Substitutions in a minibinder against xylose isomerase

A histidine, set among hydrophobic side chains on a helix, marked the site on the target, a bacterial xylose isomerase.

Target sequence: MLIEPKPQEPTKHQYDYDAATVYGFLKQFGLEKEIKLNIEANHATLAGHSFHHEIATAIALGLFGSVDANRGDAQLGWDTDQFPNSVEENALVMYEILKAGGFTTGGLNFDAKVRRQSTDKYDLFYGHIGAMDTMALALKIAARMIEDGELDKRIAQRYSGWNSELGQQILKGQMSLADLAKYAQEHNLSPVHQSGRQEQLENLVNHYLFDK

Starting binder, 69 residues: SSSSSLSITMVIVKKKKGVPDPVKNDKGLSMILALTKEDKEILKKEYGFSDEEVEEFVQVLKDRLKSLF

Computed backbone of the complex, before any changes:
């Protein structure tokens, strides 16, 4: 069984607004292990999220099921259901999906329409060919990102503090705020910030998109 | 959004019952093309496709999928 989050239409604010809201609802009823999500890119845009954000959130919550691949317009408050054409965005989405083990029982569907200016039946050919090209390129780029391992290495470096003994104790809920304050006093901590290297990661993604 | 979507399944890690065999490349990446009977009826009734044009649409997409891999 799949739920497809949609923040509005037909109502202004819906209970299935986005992946996180549906999780809160499912968790309240103990259904989060039985129900999965279908994530639509246009609905993510309507919720004020990127497609990548909603996919990554659904995966992290154990709710990822399937995808409706399309595109929305961030300036509009309604579904446009455009064909996907962003190789960058879909490469990041495919990266997340492939790392999580791919599609198991779900898949990817084009839920898209030609634009009003596209007036004959051959525009359906062009729309679907372009969407297939976009998703195939995205898949190949994502596979290369994973095979090289460079993106994973840098992400692991960004979050490496969680692998420390203290980080693991925090993740396991073994440290209260009082415990952390005591730890900091006992070790006379002077925190050292580790850079996230955000601009380096962004440029690395561009190299995968455009280097052959 | 509209209910006139076409059901094209692109990526499956494990084969499901009733899903066509994927087009694979030499690195193990795969995609499939799957149009339902309902998708074909939408093409005819809403977009004015003849039976021959529906088969052309399917064949063009299959050929494109193979060329991408």
């Amino acid at each position: 069984m799949l739920i497809e989050p949609k923040p509005q239409e037909p109502t202004k604010h819906q209970y299935d607004y986005d992946a996180a809201t549906v999780y809160g609802f499912l968790k309240q009823f103990g259904l989060e292990k039985e129900i999965k999500l279908n994530i639509e890119a246009n609905h993510a845009t309507l919720a004020g999220h990127s497609f990548h954000h909603e996919i990554a959130t659904a995966i992290a919550l154990g709710l990822f099921g399937s995808v409706d691949a399309n595109r929305g317009d961030a300036q509009l408050g309604w579904d446009t259901d455009q064909f996907p054409n962003s190789v960058e965005e879909n490469a990041l989405v495919m990266y997340e999906i492939l790392k999580a083990g791919g599609f198991t029982t779900g898949g990817l569907n084009f839920d898209a329409k030609v634009r009003r200016q596209s007036t004959d039946k051959y525009d359906l050919f062009y729309g679907h060919i372009g969407a297939m090209d976009t998703m195939a390129l995205a898949l190949k780029i994502a596979a290369r990102m994973i095979e090289d391992g460079e993106l994973d290495k840098r992400i692991a470096q960004r979050y490496s503090g969680w692998n420390s003994e203290l980080g693991q104790q925090i993740l396991k809920g073994q440290m209260s705020l009082a415990d952390l304050a005591k730890y900091a006093q006992e070790h006379n901590l002077s925190p050292v910030h580790q850079s996230g290297r955000q601009e380096q990661l962004e440029n690395l993604v561009n190299h995968y998109l455009f280097d052959k | 959004s509209s209910s006139s979507s076409l059901s094209i399944t692109m990526v499956i890690v494990k084969k499901k019952k009733g899903v066509p065999d994927p087009v694979k490349n030499d690195k193990g990446l795969s995609m499939i093309l799957a149009l339902t009977k309902e998708d074909k009826e939408i093409l005819k009734k809403e977009y004015g496709f003849s039976d021959e044009e529906v088969e052309e649409f399917v064949q063009v997409l299959k050929d494109r999928l193979k060329s991408l891999f």

All structures and binding effects described here were computed, and none was measured. Each round altered the incumbent, the best design so far. Substituted positions are always the binder's.

Round 1. K to Q at position 16 replaced a loop lysine hydrogen-bonded to the backbone of target T105. The substitution was predicted to be tolerated, without gain, and the incumbent stayed. Q16 made no lasting contact, suggesting that the bond had contributed little.

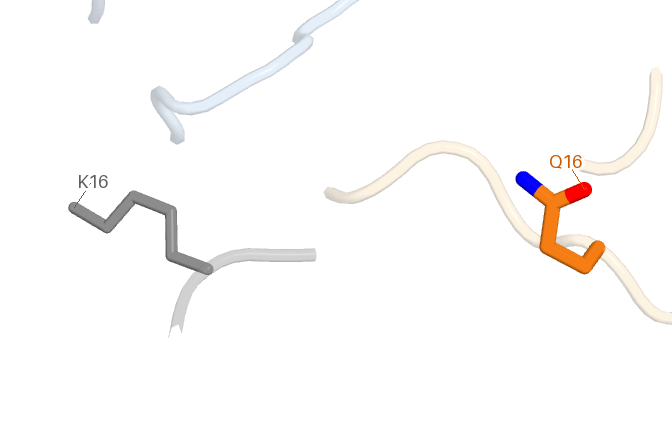
K to Q at position 16, with the old binder overlaid on the new pose, the old side chain gray, the new orange, and no target residue (blue elsewhere) near enough to draw. Here and below, any dashes link polar atoms that lie close in one sampled model; only those that persist from model to model count as bonds in the text.

Round 2. L to W at position 6 enlarged a loop residue resting on target H128. This was predicted to weaken binding and was dropped. W6 only grazed target F110 and H128, so the bulky indole probably fitted poorly.

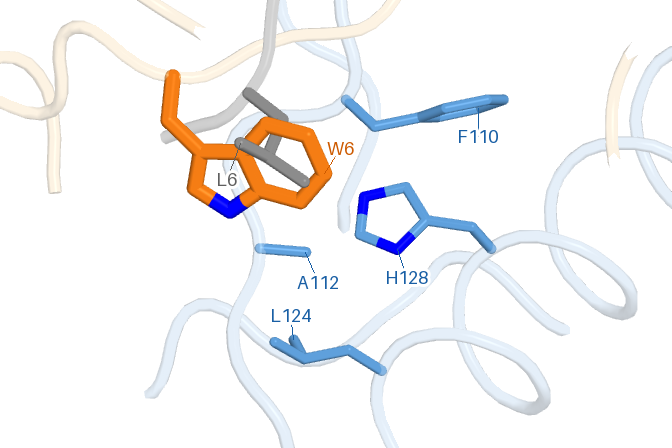
L to W at position 6, with target F110, A112, L124 and H128.

Round 3. K to L at position 27 removed a loop charge that brushed target E147. Predicted binding was essentially unchanged, and the incumbent stood. L27 lay against target A143, while binder L29 traded target K140 and A143 for L98, perhaps an even exchange.

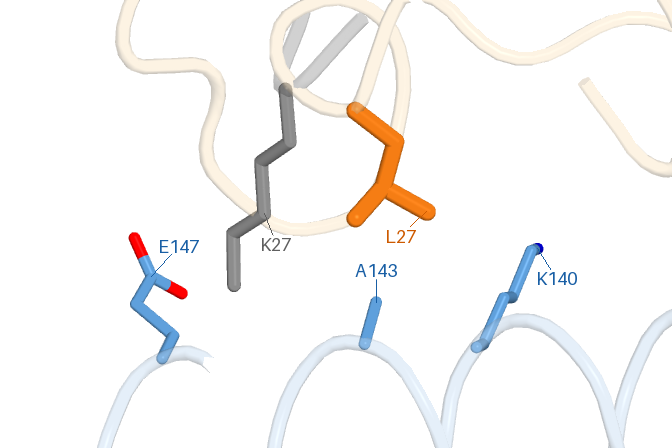
K to L at position 27, with target K140, A143 and E147.

Round 4. F to I at position 57, in the second helix, removed a ring seated against target L124, F125 and H128. The substitution was predicted to be damaging and was discarded. The variant could not be placed reliably. A smaller, branched side chain presumably could not fill this partly aromatic patch.

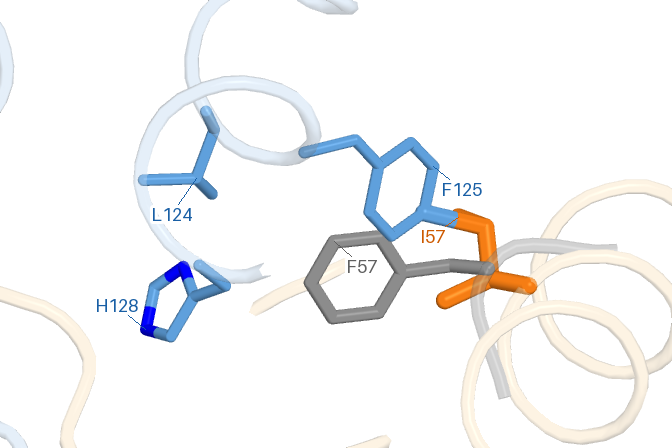
F to I at position 57, with target L124, F125 and H128.

Round 5. S to K at position 7, L to V at 29 and E to D at 53 came together. Loop residue S7 had skimmed target N109, strand residue L29 had touched target L139, K140 and A143, and helical E53 had paired with target K121. The set was predicted to strengthen binding and became the incumbent. K7 formed salt bridges with target D68 and D111, V29 retained target L139, and D53 kept the existing bridge. Matching an acidic patch with lysine plausibly helped, though its effect was not isolated.

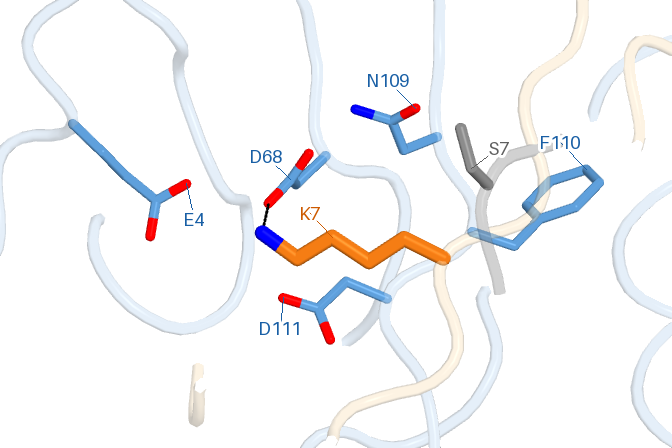
S to K at position 7, with target E4, D68 and D111.

Round 6. The substitutions were D to M at position 26, M to V at 31 and Y to I at 47. D26 had lightly met target K140, A143 and E147, M31 had covered target M135, A136 and L139, and Y47 had touched target L124. They were predicted to be tolerated but were not adopted. M26 reached target L139 and A143, possibly offsetting the contact lost by the shorter V31, while I47 still met target L124.

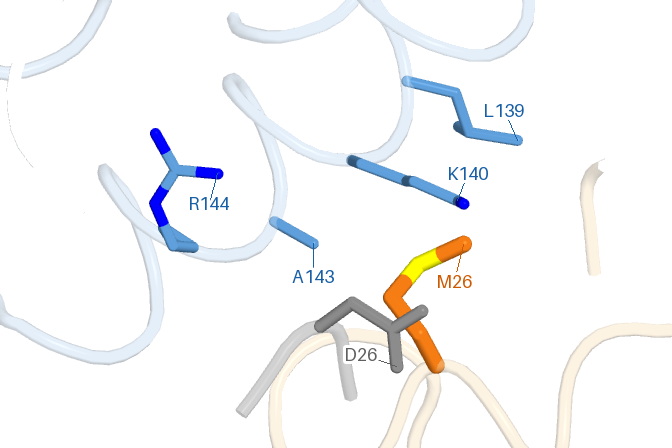
D to M at position 26, with target L139, K140 and A143.

Round 7. M to Q at position 31, D to E at 53 and F to Y at 69 were combined. M31 and F69 had shared target A136 and L139, and D53 had bridged to target K121. Binding was predicted to weaken, so the incumbent remained. The binder shifted, and Q31 lost steady contact, although E53 kept the bridge and Y69 stayed on the patch. A polar amide may have suited this nonpolar surface poorly.

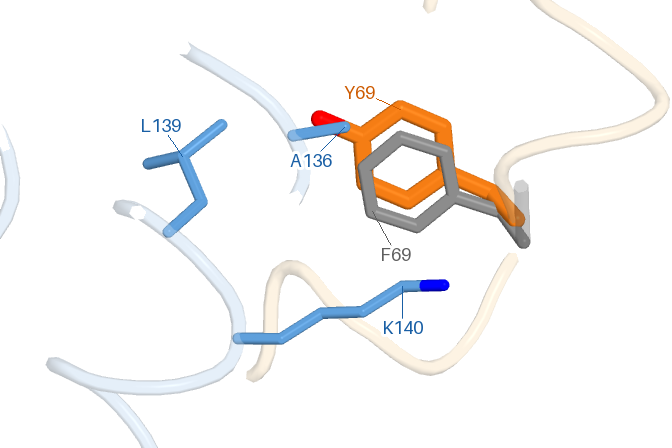
F to Y at position 69, with target A136, L139 and K140.

Round 8. K to R at position 7 accompanied S to M at 30 and E to N at 56. K7 had paired with target D68 and D111, S30 had grazed target L139, and E56 had leaned on target F125. Predicted to be damaging, the set was dropped. R7 kept the bridges, but M30 found no partner and N56 scarcely reached target F125. Binder M31 also lost target M135 and A136, so poorer packing was a likely cause.

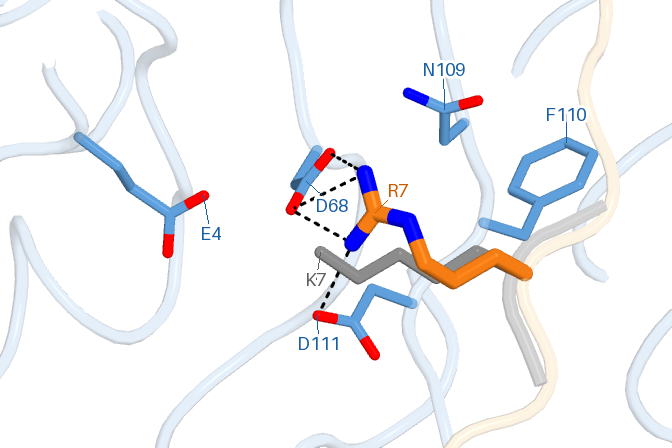
K to R at position 7, with target D68, N109 and D111.

Round 9. K to R at position 7 recurred, with V to L at 29 and L to K at 43. K7 had bridged the acidic patch, V29 had touched target L139, and L43, in the first helix, had brushed target L124. The combination was predicted to weaken binding greatly and was rejected. In a shifted pose, L29 regained target K140 and A143, but neither R7 nor K43 held a contact. A charge at 43 may have disturbed the binder's own packing.

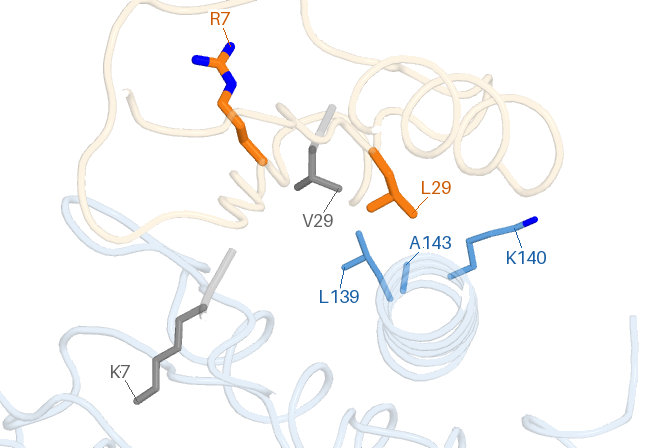
K to R at position 7 and V to L at 29, with the old binder overlaid on the new pose and target L139, K140 and A143.

Round 10. L to W at position 6, K to H at 7 and F to I at 69 altered both ends of the binder. L6 had lain loosely near target F110 and H128, K7 had bridged to target D68 and D111, and F69 had covered target A136, L139 and K140. These were predicted to be severely damaging, and the incumbent stayed. No dependable pose emerged to explain why, although a mostly neutral histidine would be a poor replacement for lysine's charge.

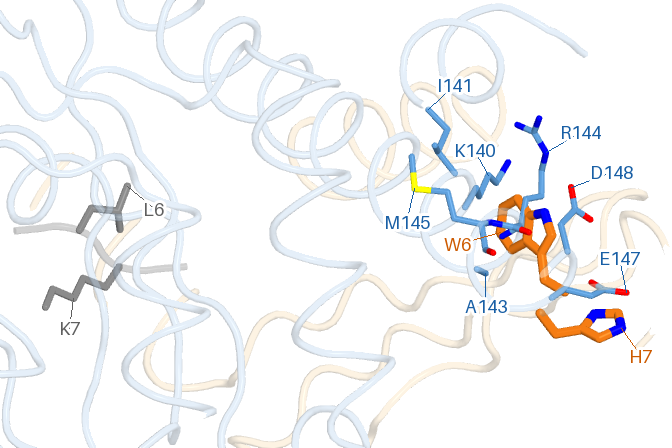
L to W at position 6 and K to H at 7, overlaid on the earlier design's pose, with target K140, A143, R144 and E147.

Round 11. This round joined M to L at position 10, V to D at 23, L to K at 61 and L to F at 65. M10 had touched target L108, F110 and M132, while V23 had no partner. L61 had met target H128, I129 and M132, and L65 target M132. A large weakening of binding was predicted, and none was kept. L10 retained its backbone bond to target L108, D23 stayed free, F65 met target M132, and K61 hydrogen-bonded to target H128. Burying lysine among hydrophobic residues was a plausible cost.

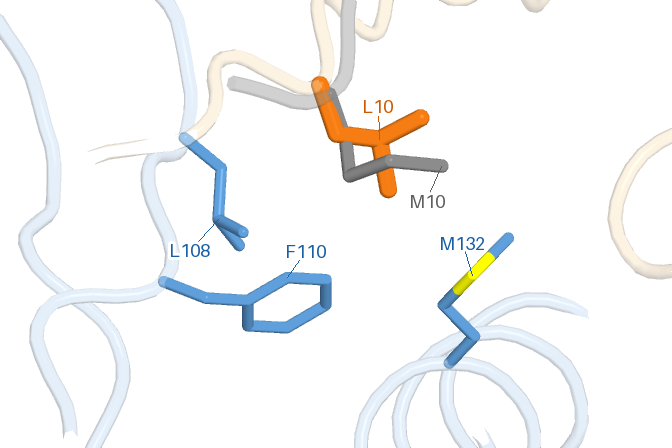
M to L at position 10, with target L108, F110 and M132.

Round 12. M to L at position 10 returned, with K to R at 14 and D to S at 21. Only M10, on target L108, F110 and M132, had held steady contacts. The set was predicted to be advantageous and became the incumbent. L10 stayed on target L108 and F110, S21 remained free, and R14 lay against target L98 and hydrogen-bonded to its backbone, perhaps securing the first strand. The result suggested that round 11 had suffered from its other substitutions.

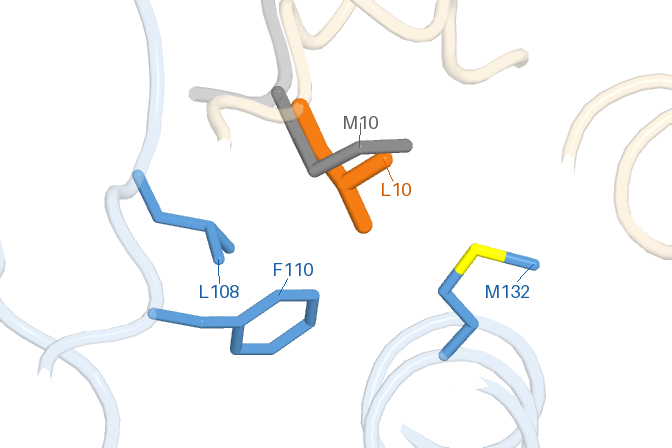
M to L at position 10, beside target L108, F110 and M132.

Round 13. L to M at position 10 came with M to L at 31 and L to Y at 68. L10 had touched target L108 and F110, M31 target M135, A136 and L139, and L68 target D133, A136 and K140. Together they were predicted to weaken binding and were set aside. Y68 added a hydrogen bond to target D133, but M10 traded packing on target L108 for M132, and L31 lost target M135. Binder V60 and R64 also lost contacts, hinting that the second helix sat less well.

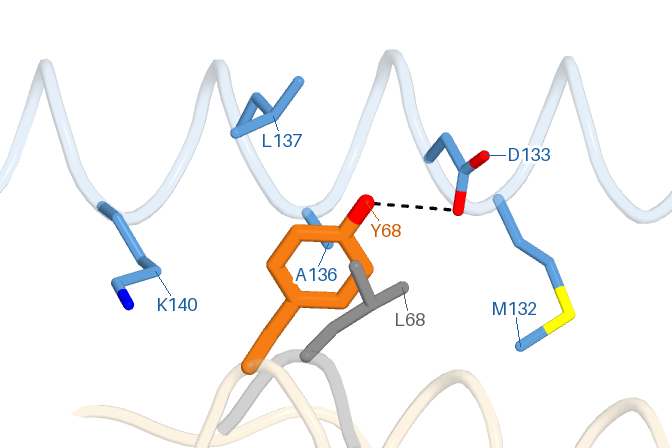
L to Y at position 68, with target D133, A136, L137 and K140.

Round 14. K to E at position 27 reversed the charge of a residue now lying against target K140. This single substitution was predicted to strengthen binding and was carried forward. E27 kept that contact and formed a salt bridge with target R144. Attraction had probably replaced repulsion at this basic patch, something the neutral leucine of round 3 could not provide.

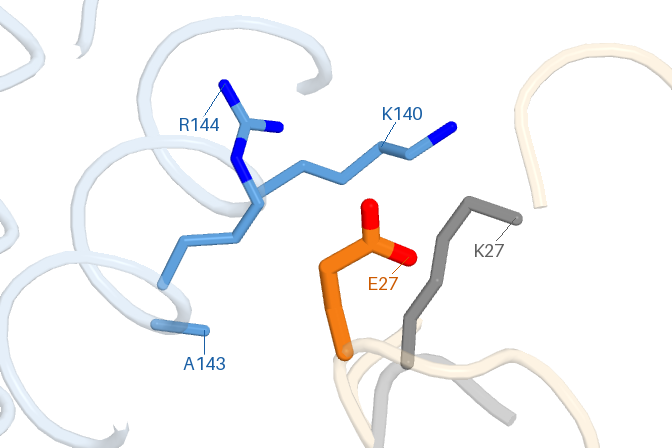
K to E at position 27, with target K140, A143 and R144.

Round 15. The substitutions were S to N at position 5, L to F at 10, S to G at 30 and E to D at 46. S5 had grazed target D111, L10 had met target L108 and F110, S30 had brushed target L139, and E46 had been free. Predicted to be advantageous, they gave the next incumbent. N5 hydrogen-bonded to target D111, and F10 spanned target F110 and M132, while G30 and D46 added no contacts. The backbone of binder S1 also bonded to target H43. The ring and the new bonds may both have contributed.

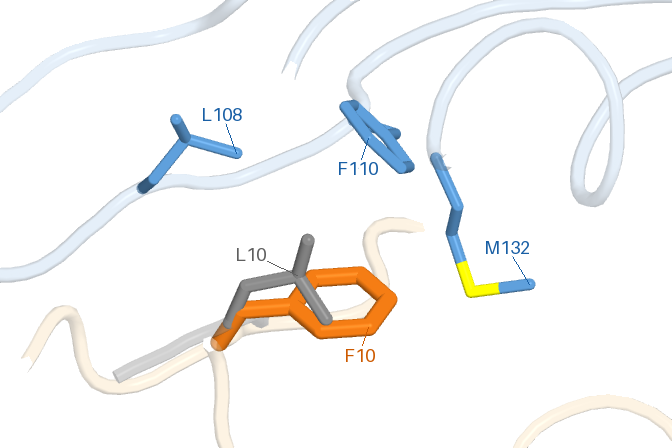
L to F at position 10, with target L108, F110 and M132.

Round 16. K to M at position 7, T to S at 9 and E to Q at 56 followed. K7 had paired with target E4 and D68, T9 had hydrogen-bonded to target N109, and E56 had touched target F125. The set was predicted to be tolerated, leaving the incumbent in place. S9 and Q56 preserved their contacts, and M7 rested on target N109 and D111. That packing, with a new bond from binder N5 to target D81, may have offset the lost bridges.

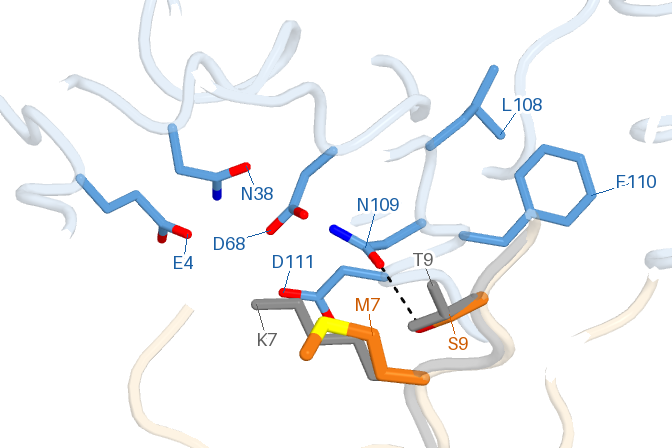
K to M at position 7 and T to S at 9, with target E4, D68, N109 and D111.

Round 17. M to V at position 31 was combined with Y to M at 47 and R to K at 64. M31 had touched target M135 and L139, and Y47 target L124. R64 had lain across target I129 and M132 while bridging to D133. The set was predicted to be highly damaging and was discarded. Without a credible pose, contacts offered no explanation. V31 had been tolerated in round 6, though alongside a possibly compensating M26.

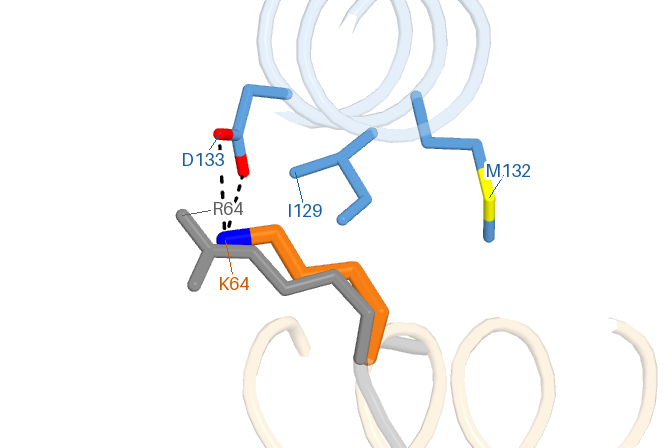
R to K at position 64, with target I129, M132 and D133.

Round 18. N to S at position 5, K to F at 24, E to N at 27 and D to E at 46 came together. N5 had bonded to target D111 and E27 to target R144, while the others had no steady partners. Binding was predicted to weaken, and the incumbent held. S5 and N27 made only glancing contact, and F24 and E46 none that lasted. Losing the salt bridge likely mattered, consistent with round 14.

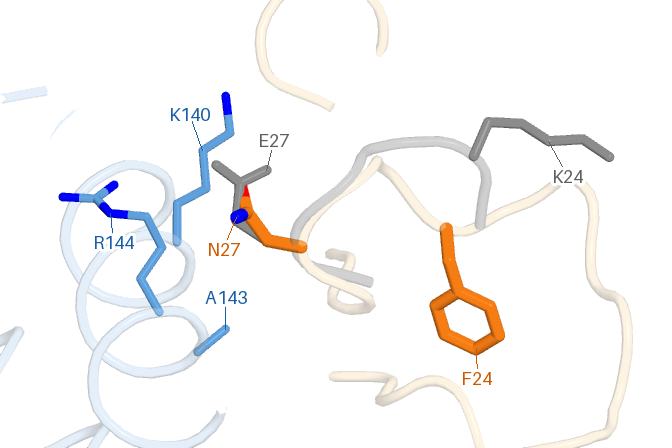
E to N at position 27 and K to F at 24, with target K140, A143 and R144.

The best design came from round 15 and also carried substitutions from rounds 5, 12 and 14. It was predicted to bind far better than the start, with a confidently modelled interface.

Final sequence: SSSSNLKITFVIVRKKKGVPSPVKNDEGVGMILALTKEDKEILKKDYGFSDEDVEEFVQVLKDRLKSLF

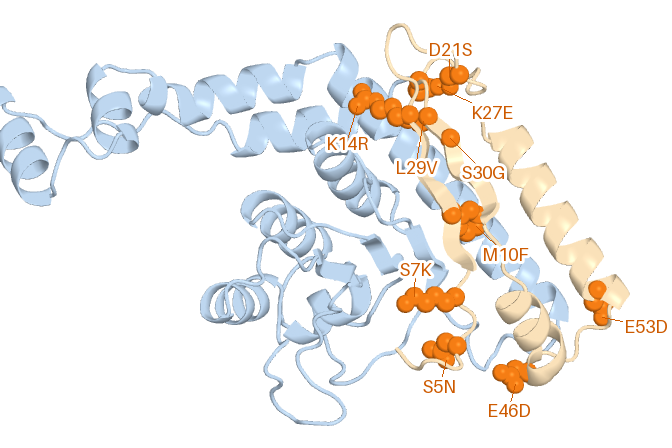
The final complex, with the target pale blue, the binder pale orange and side chains differing from the start as orange spheres.

The predictions favored a hydrophobic face against the target helix around H128, built from binder F49, F57, V60, L61, L65 and L68, with the ring at 57 preferred over isoleucine. Alongside it, binder I8 and F10 made backbone bonds to target F110 and L108, and nonpolar V29 and M31 covered target L139. At the rim, the predictions favored complementary charges, most clearly binder E27 against target R144. Binder D53 and R64 paired with target K121 and D133, while binder N5 and K7 met the acidic patch, although methionine was tolerated at 7 in combination.

The predictions argued directly against tryptophan at 6 and isoleucine at 57. Less certainly, because they came in groups, they disfavored lysine at 43, 61 or 64, glutamine at 31, and removal of the acid at 27.